Design review of a minibinder against UPF0102 protein GX635_07550

The starting design is an 82-residue minibinder that sits against UPF0102 protein GX635_07550, from Synergistales, using its N-terminal loop, second strand and third helix. All structures and binding outcomes here are computer predictions, and none has been measured.

Target sequence: MTAEHLLTGRRGEELAEAHLRAVGWTILERNVSFRGGELDIVARDGNELVVVEVRTRAPGWMQSGEESVGPRKIRRLVRTGMKYMDSRKWDGPWRIDVVAVTLPENGDAHIERFEDITAGGNFA

Starting design: DDDDVVVLDFEPGMTAEDAEEEFERAFGRPPAPAVRERLERLARVLENSGPVRMYFAPMDARLDAIQMVDALDRLIARLRAQ

Modelled complex:
Amino acid sequence: MTAEHLLTGRRGEELAEAHLRAVGWTILERNVSFRGGELDIVARDGNELVVVEVRTRAPGWMQSGEESVGPRKIRRLVRTGMKYMDSRKWDGPWRIDVVAVTLPENGDAHIERFEDITAGGNFA
Amino acid sequence: DDDDVVVLDFEPGMTAEDAEEEFERAFGRPPAPAVRERLERLARVLENSGPVRMYFAPMDARLDAIQMVDALDRLIARLRAQ
């Protein structure tokens, strides 16, 4: 992994975090690792915990392909999210959101949030 | 271990019975009465939406009916808001 890729990923996560704080969420943890998976951001939105998967596109990006979160990644996020909730003894509601950050060559970053990518199916 | 995440696939045109069968396929048991009621409501809302896939972490038997009702109510509300 190049230094440029690490800086781009870190910048994307920082922008996502700032966005979530600006909409009133509390950031609980960042870059949480478990056996079998990682969580980018865990936040609290009112009485619900939110696992946030961050997807970043760098400016001048030439690679084609889908940047969507596919079924295998969703399954991994569900499993890892459940491990997190269990480890924190969280009995309440939780969900998984995706935050897509597009970094333009010039101007402001574009941030889009996709709410509840598991369609309400997660349990604590 | 490989696939303990449960997936429900719902399609437009499903009847209440179809939605119940999908639940039974995925969870290996019939839905509790309150869950069955929500599946019936979901089937009606699906007529005006596209296909829906729900993903569930492994369920605790103590919490399964309450959590499932909450999940279905959230999904139905979201589909109606579209």
């Amino acid at each position: 992994m190049t230094a440029e890729h690490l800086l781009t990923g870190r910048r994307g996560e920082e922008l996502a975090e700032a966005h979530l704080r600006a909409v009133g969420w509390t950031i609980l943890e960042r870059n949480v690792s478990f056996r079998g998976g990682e969580l980018d951001i865990v936040a609290r939105d009112g009485n619900e915990l939110v696992v946030v998967e961050v997807r970043t596109r760098a400016p001048g990006w030439m690679q084609s392909g889908e940047e969507s979160v596919g079924p295998r990644k969703i399954r991994r996020l569900v499993r890892t999210g459940m491990k997190y909730m269990d480890s924190r003894k969280w009995d309440g509601p939780w969900r998984i959101d995706v935050v897509a950050v597009t970094l333009p060559e010039n101007g402001d970053a574009h941030i889009e949030r996709f709410e509840d990518i598991t369609a309400g199916g997660n349990f604590a | 271990d490989d696939d303990d995440v449960v997936v429900l696939d719902f399609e437009p045109g499903m009847t209440a019975e179809d939605a119940e069968e999908e639940f039974e396929r995925a969870f290996g048991r019939p839905p509790a009465p309150a869950v069955r009621e929500r599946l019936e409501r979901l089937a009606r809302v699906l007529e005006n939406s596209g296909p829906v896939r729900m993903y569930f972490a492994p369920m605790d038997a103590r919490l399964d009916a309450i959590q499932m009702v909450d999940a279905l109510d959230r999904l139905i509300a979201r589909l109606r808001a579209q």

On the binder's second strand, Tyr55 forms a backbone hydrogen bond with target Thr118 and rests against target Ile74, Arg75 and Thr118. Beside it, Met54 lies on target Ala119, Phe56 on target Gly121 and Phe123, and Ala57 on target Met82. Binder Val5 meets Arg75 and Val78 on a target helix. From the binder's third helix, Gln67 touches target Phe123, while Arg74 and Arg78 form salt bridges with target Glu48 and Asp116, respectively.

The first candidate, F56Q, replaces the binder ring lying on target Gly121 and Phe123 with a polar amide. Against the starting design, predicted binding is far better. Gln56 only grazes target Val78 and Thr118, but the pose shifts: binder Arg53 gains a backbone hydrogen bond with target Gly120, and binder Ile66 settles on target Gly92 and Pro93. Binder Gln67 leaves target Phe123, and binder Arg78 stops packing against target Asp116. The benefit probably comes from this reseating more than from the glutamine's own contacts. The F56Q variant becomes the working design.

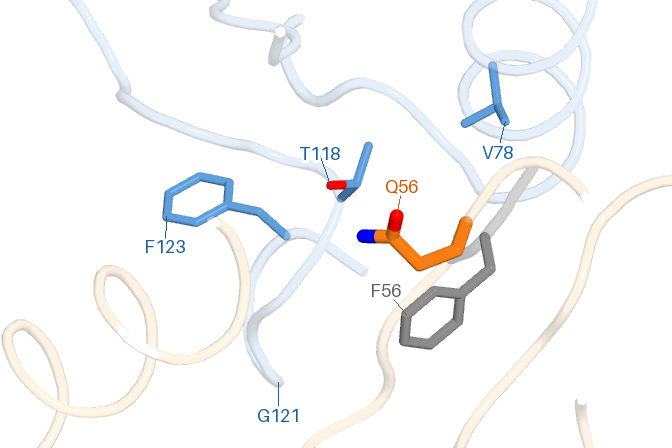
F56Q with target Val78, Thr118, Gly121 and Phe123, showing the old side chain in gray, the new one in orange and target residues in blue. These views use one predicted model apiece and draw its polar contacts as dashes; the text counts only contacts that most of the models share.

L75W enlarges a leucine on the binder's third helix that just brushes target Ala119. Introduced into the working design, it produces a large loss in predicted binding. The variant has no reliable pose, so its contacts are unknown, though an indole may be too bulky for the space the leucine fills.

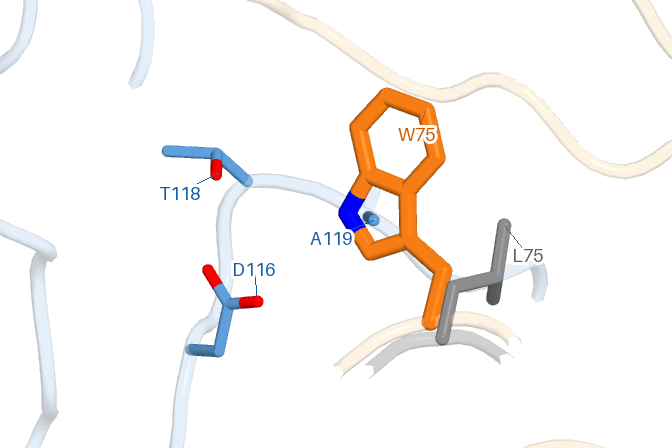
L75W, laid onto the earlier design's pose, with target Asp116, Thr118 and Ala119.

M54I/Q67N changes binder Met54, which lies on target Ala119, and binder Gln67, which now rests against target Trp94 and hydrogen-bonds to its backbone. This variant is predicted to engage the target far less strongly than the working design does. Ile54 keeps the Ala119 contact, but Asn67 only skims target Pro93 and Trp94, and binder Ile66 loses target Gly92. Asparagine, one carbon shorter, may be unable to reach the backbone, although the two mutations' effects cannot be separated.

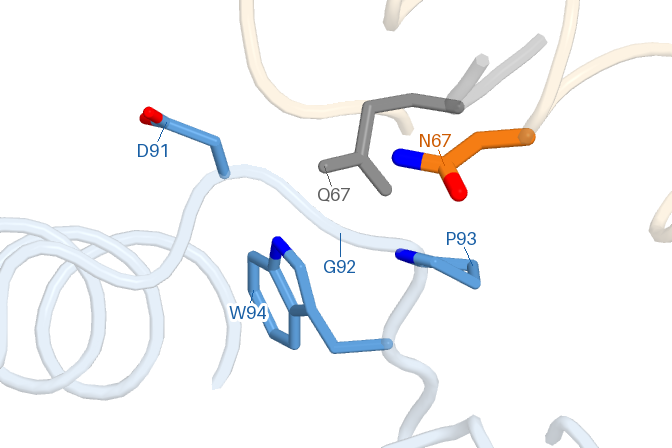
Q67N with target Asp91, Gly92, Pro93 and Trp94.

V5D puts a carboxylate in the binder's N-terminal loop, where valine sits against target Arg75 and Val78. Compared with the working design, the computed result is far worse, and no dependable pose emerges. An acid might seem a natural partner for the arginine, but this spot probably needs nonpolar contact with Val78 and the arginine's hydrocarbon stem.

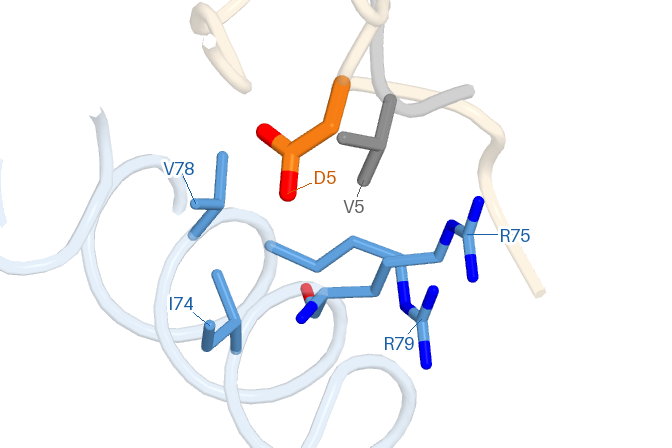
V5D, laid onto the earlier design's pose, with target Ile74, Arg75, Val78 and Arg79.

Q67Y puts an aromatic ring in place of the binder glutamine that bonds to the backbone of target Trp94. In the working design, it causes a large drop in modelled binding and leaves the binder's placement uncertain. Tyrosine can also form hydrogen bonds, but its rigid ring probably cannot present a polar group where the flexible glutamine does.

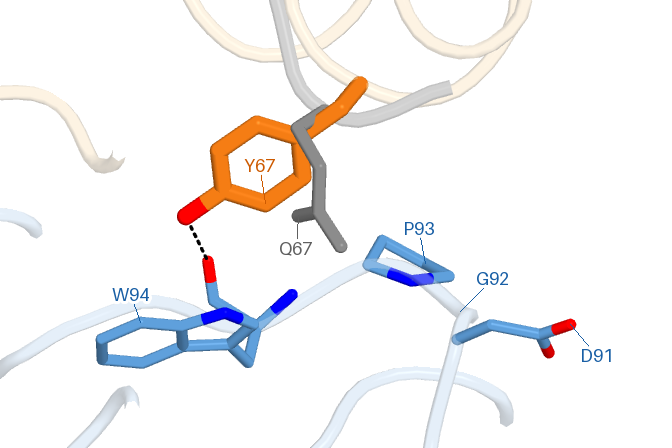
Q67Y with target Asp91, Gly92, Pro93 and Trp94.

D2W replaces an aspartate near the binder's N terminus that makes only glancing contact with target Arg79. The variant is expected to bind less strongly than the working design. Trp2 lies against target Met82, and binder Leu75 closes onto target Ala119, but these added contacts do not explain a loss. Giving up a negative charge near the target's arginines may outweigh them.

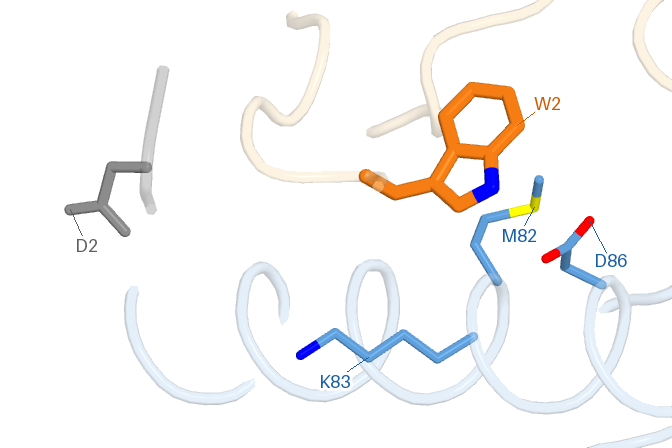
D2W, with the old binder laid onto the new pose, beside target Met82, Lys83 and Asp86.

Y55I/L63Y alters binder Tyr55, which covers target Ile74 and Arg75 and pairs with target Thr118, along with binder Leu63, which grazes target Asp91. Relative to the working design, the prediction is far worse. No trustworthy pose is available to inspect. Losing the broad ring at position 55 is a plausible cause, but the added bulk at position 63 could also contribute.

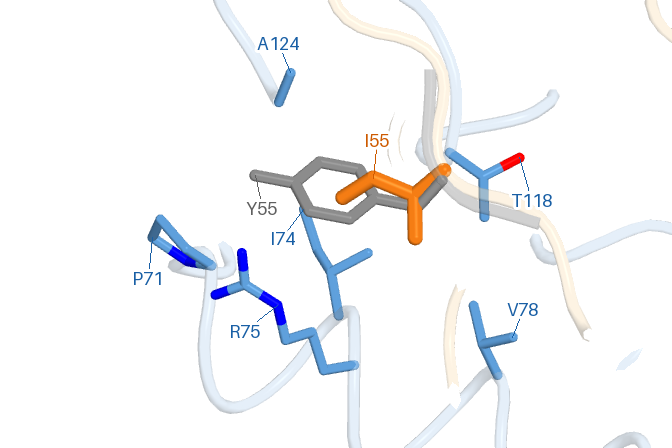
Y55I, laid onto the earlier design's pose, with target Pro71, Ile74, Arg75, Val78, Thr118 and Ala124.

Y55E changes that binder tyrosine alone, offering an acid to target Ile74, Arg75 and Thr118. Placed in the working design, it brings a large loss in predicted binding. The binder adopts a different pose, in which Glu55 has no lasting target contact. Glutamate could in principle make the same backbone hydrogen bond, so the ring's packing probably helps hold the strand in place.

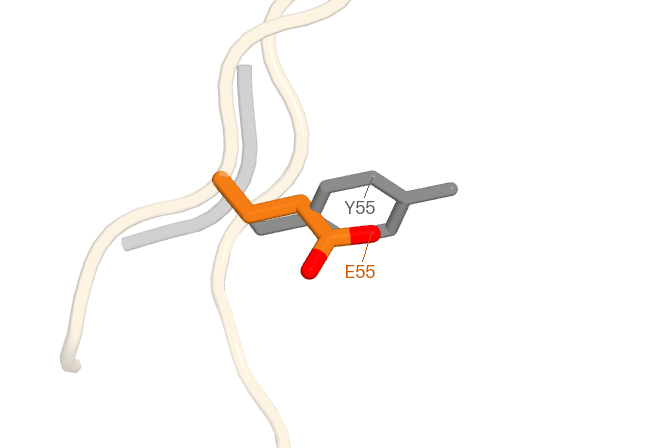
Y55E, with the old binder laid onto the new pose and no target residue close enough to draw.

E21A/D64I removes acids from the binder's first and third helices, neither in steady contact with the target. This variant is predicted to engage the target more strongly than the working design does. The new side chains make no steady contact either. Elsewhere, binder Arg74 gains packing against target Glu115 and binder Leu75 against target Ala119, while binder Ile66 loses target Gly92. The effect seems indirect, perhaps through reduced negative charge or a small adjustment of the third helix, and neither mutation can be credited alone. Both are carried forward.

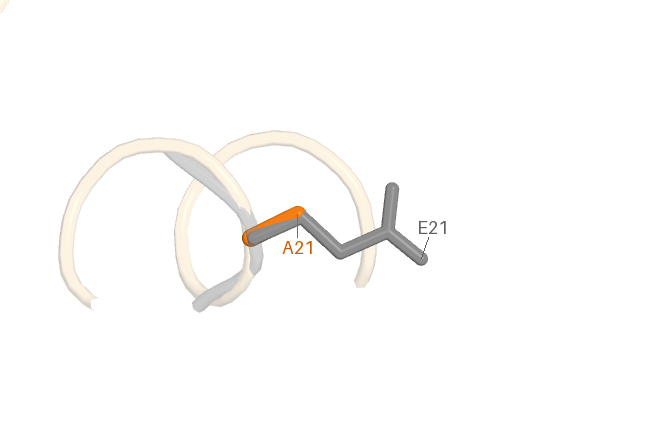
E21A, with no target residue close enough to draw.

D70A trims an aspartate on the binder's third helix that sits close to the like charge of target Glu48. Against the updated working design, predicted binding is better. Ala70 only brushes target Glu48 and Pro93. Binder Ile66 regains target Gly92, and binder Leu75 eases off target Ala119. Relief of charge repulsion is the likely reason, and alanine also suits a helix. D70A joins the working design.

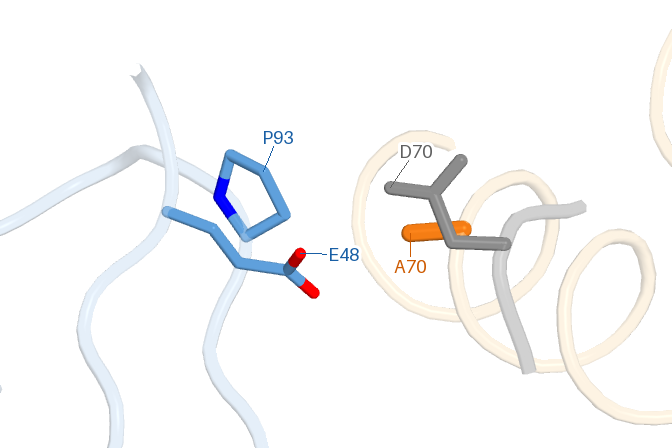
D70A with target Glu48 and Pro93.

L63R puts a long, positive side chain where binder Leu63 now rests on target Asp91. Introduced into the working design, it produces essentially no net change in computed binding. Arg63 keeps that contact and adds a salt bridge to target Asp86 and a hydrogen bond to the backbone of target Trp90. The cost of ordering the arginine and stripping away its water may cancel these gains. Leucine stays.

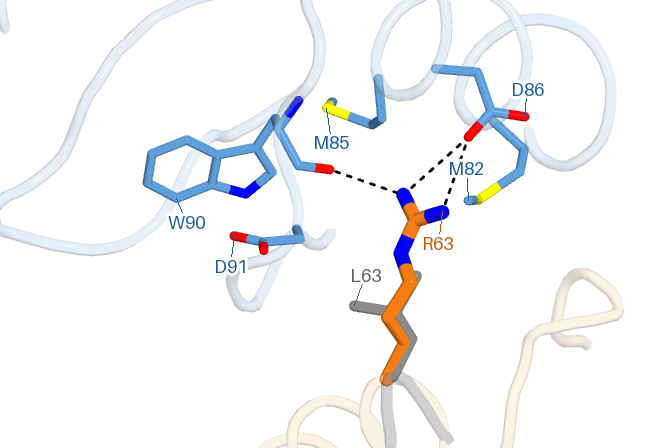
L63R with target Met82, Met85, Asp86, Trp90 and Asp91.

V7A shortens a valine on the binder's first strand that lightly touches target Arg75. The variant is expected to bind about as strongly as the working design. Ala7 has no persistent contact, binder Val52 comes off target Gly120, and binder Met59 comes off target Met82. These contacts appear to contribute little, and the mutation is not kept.

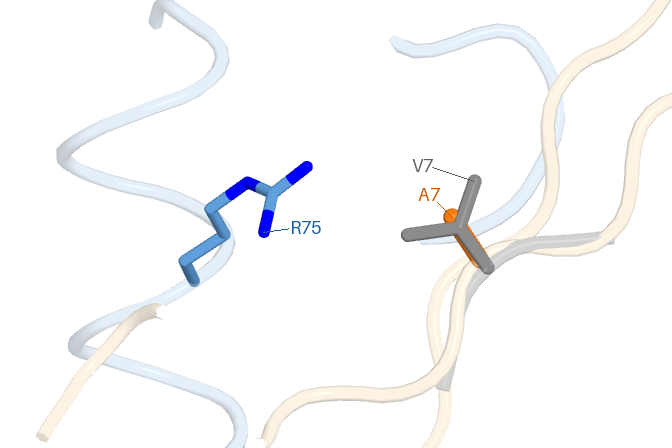
V7A with target Arg75.

Q67L/R78N replaces binder residues that hydrogen-bond to the target's backbone: Gln67 at target Trp94, and Arg78, now at target Glu115, Asp116 and Ala119. Set against the working design, the modelled outcome is far worse. Leu67 lies on target Pro93, but its side chain cannot hydrogen-bond. Asn78 has no steady contact, and binder Met59 loses target Met82. The missing backbone bonds probably explain the drop, though each mutation's share is unknown.

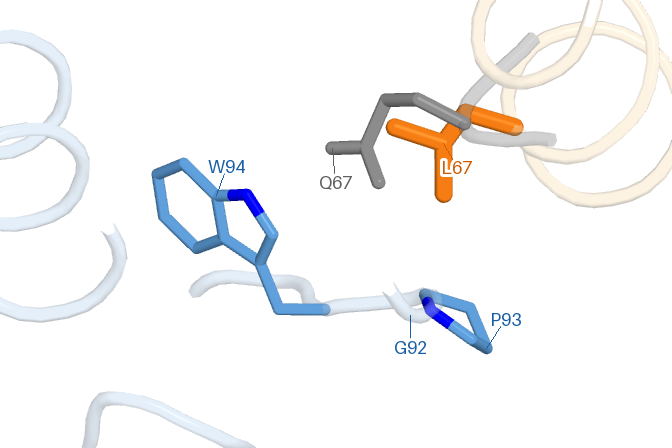
Q67L with target Gly92, Pro93 and Trp94.

M54L exchanges the binder methionine on target Ala119 for a nonpolar residue of similar size. In the working design, it leaves predicted binding about the same. Leu54 makes the same contact, suggesting that the sulfur is dispensable. This does not settle the earlier case of isoleucine, which branches closer to the backbone. Methionine is retained.

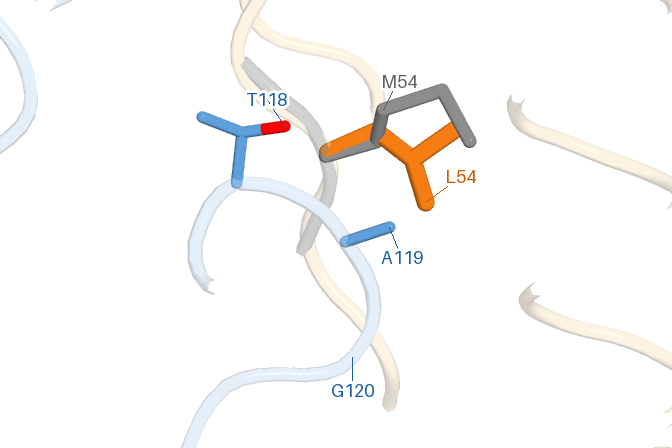
M54L with target Thr118, Ala119 and Gly120.

D3G/R53A removes binder Asp3, which lies against target Arg75 and forms salt bridges with it and Arg79, and binder Arg53, which now only skims target Thr118, Ala119 and Gly120. This variant is predicted to engage the target far less strongly than the working design does. Gly3 scarcely reaches Arg79, and Ala53 has no lasting contact. Binder Val52 and Met59 lose their packing, and binder Arg78 loses its bond to the backbone of target Asp116. The lost salt bridges are a plausible cause, but a looser loop or the change at position 53 could also matter.

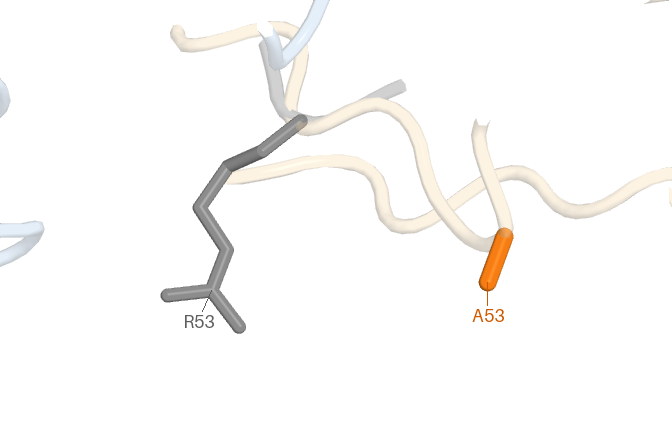
R53A, with the old binder laid onto the new pose and no target residue close enough to draw.

D4Y replaces the neighboring binder aspartate, which grazes target Arg79. Compared with the working design, computed binding is roughly equivalent. Tyr4 finds no steady partner, and binder Val52 loses target Gly120. Position 4 probably faces mostly toward solvent, and the aspartate stays.

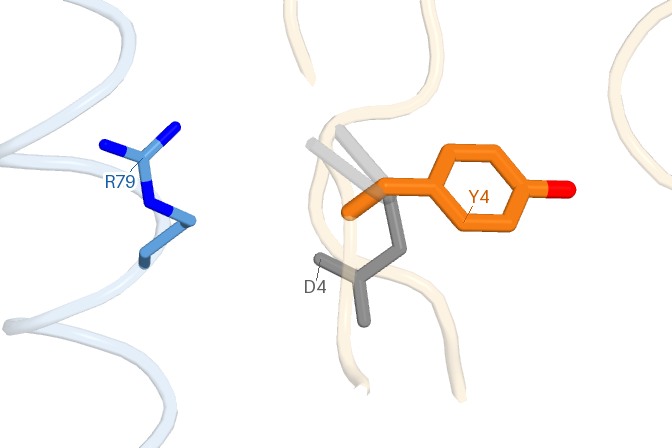
D4Y with target Arg79.

E11R reverses the charge of a binder loop residue with no steady target contact. Added to the working design, it makes no appreciable difference to predicted binding. Arg11 reaches target Phe123, and binder Val52 gains contact with target Ala119, but these additions may be too peripheral to matter. The mutation is not adopted.

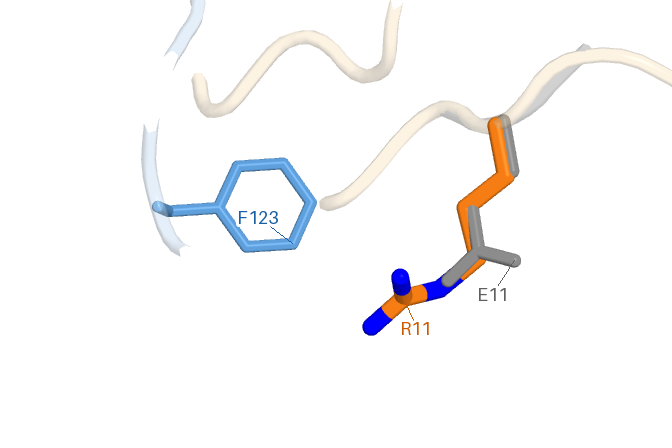
E11R with target Phe123.

The best design overall carries E21A/F56Q/D64I/D70A. It is predicted to bind far better than the starting design, and its interface is modelled with confidence.

Final design: DDDDVVVLDFEPGMTAEDAEAEFERAFGRPPAPAVRERLERLARVLENSGPVRMYQAPMDARLIAIQMVAALDRLIARLRAQ

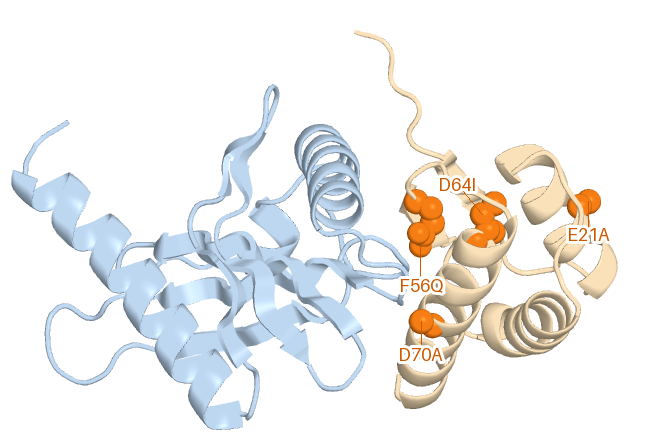
The whole final complex, with the target in pale blue, the binder in pale orange and the side chains that differ from the start as orange spheres.

For this target, the predictions favor a binder strand paired with target Thr118, with tyrosine at position 55 covering target Ile74 and Arg75. On that strand, methionine or leucine serves at position 54, and glutamine is much preferred to phenylalanine at 56. In the binder's N-terminal loop, they favor a small nonpolar residue such as Val5 against target Arg75 and Val78. An acid at position 3, facing target Arg75 and Arg79, probably helps too, although that evidence comes from a paired mutation.

On the binder's third helix, the predictions favor glutamine at 67 to reach the backbone of target Trp94, and a small neutral residue at 70 beside target Glu48. Binder Arg74 bridges to target Glu48 and Asp116, and binder Arg78 bonds to the backbone around target Asp116, though neither is tested alone. Binder Ala21 and Ile64 are supported only as a pair. The changes to avoid in the binder are acids at 5, 55 and 70, tryptophan at 2 or 75, and tyrosine at 67. Extra contacts from positions 2, 11 and 63 bring no predicted gain, so preserving the central packing and backbone bonds while relieving charge repulsion appears more useful than widening the interface.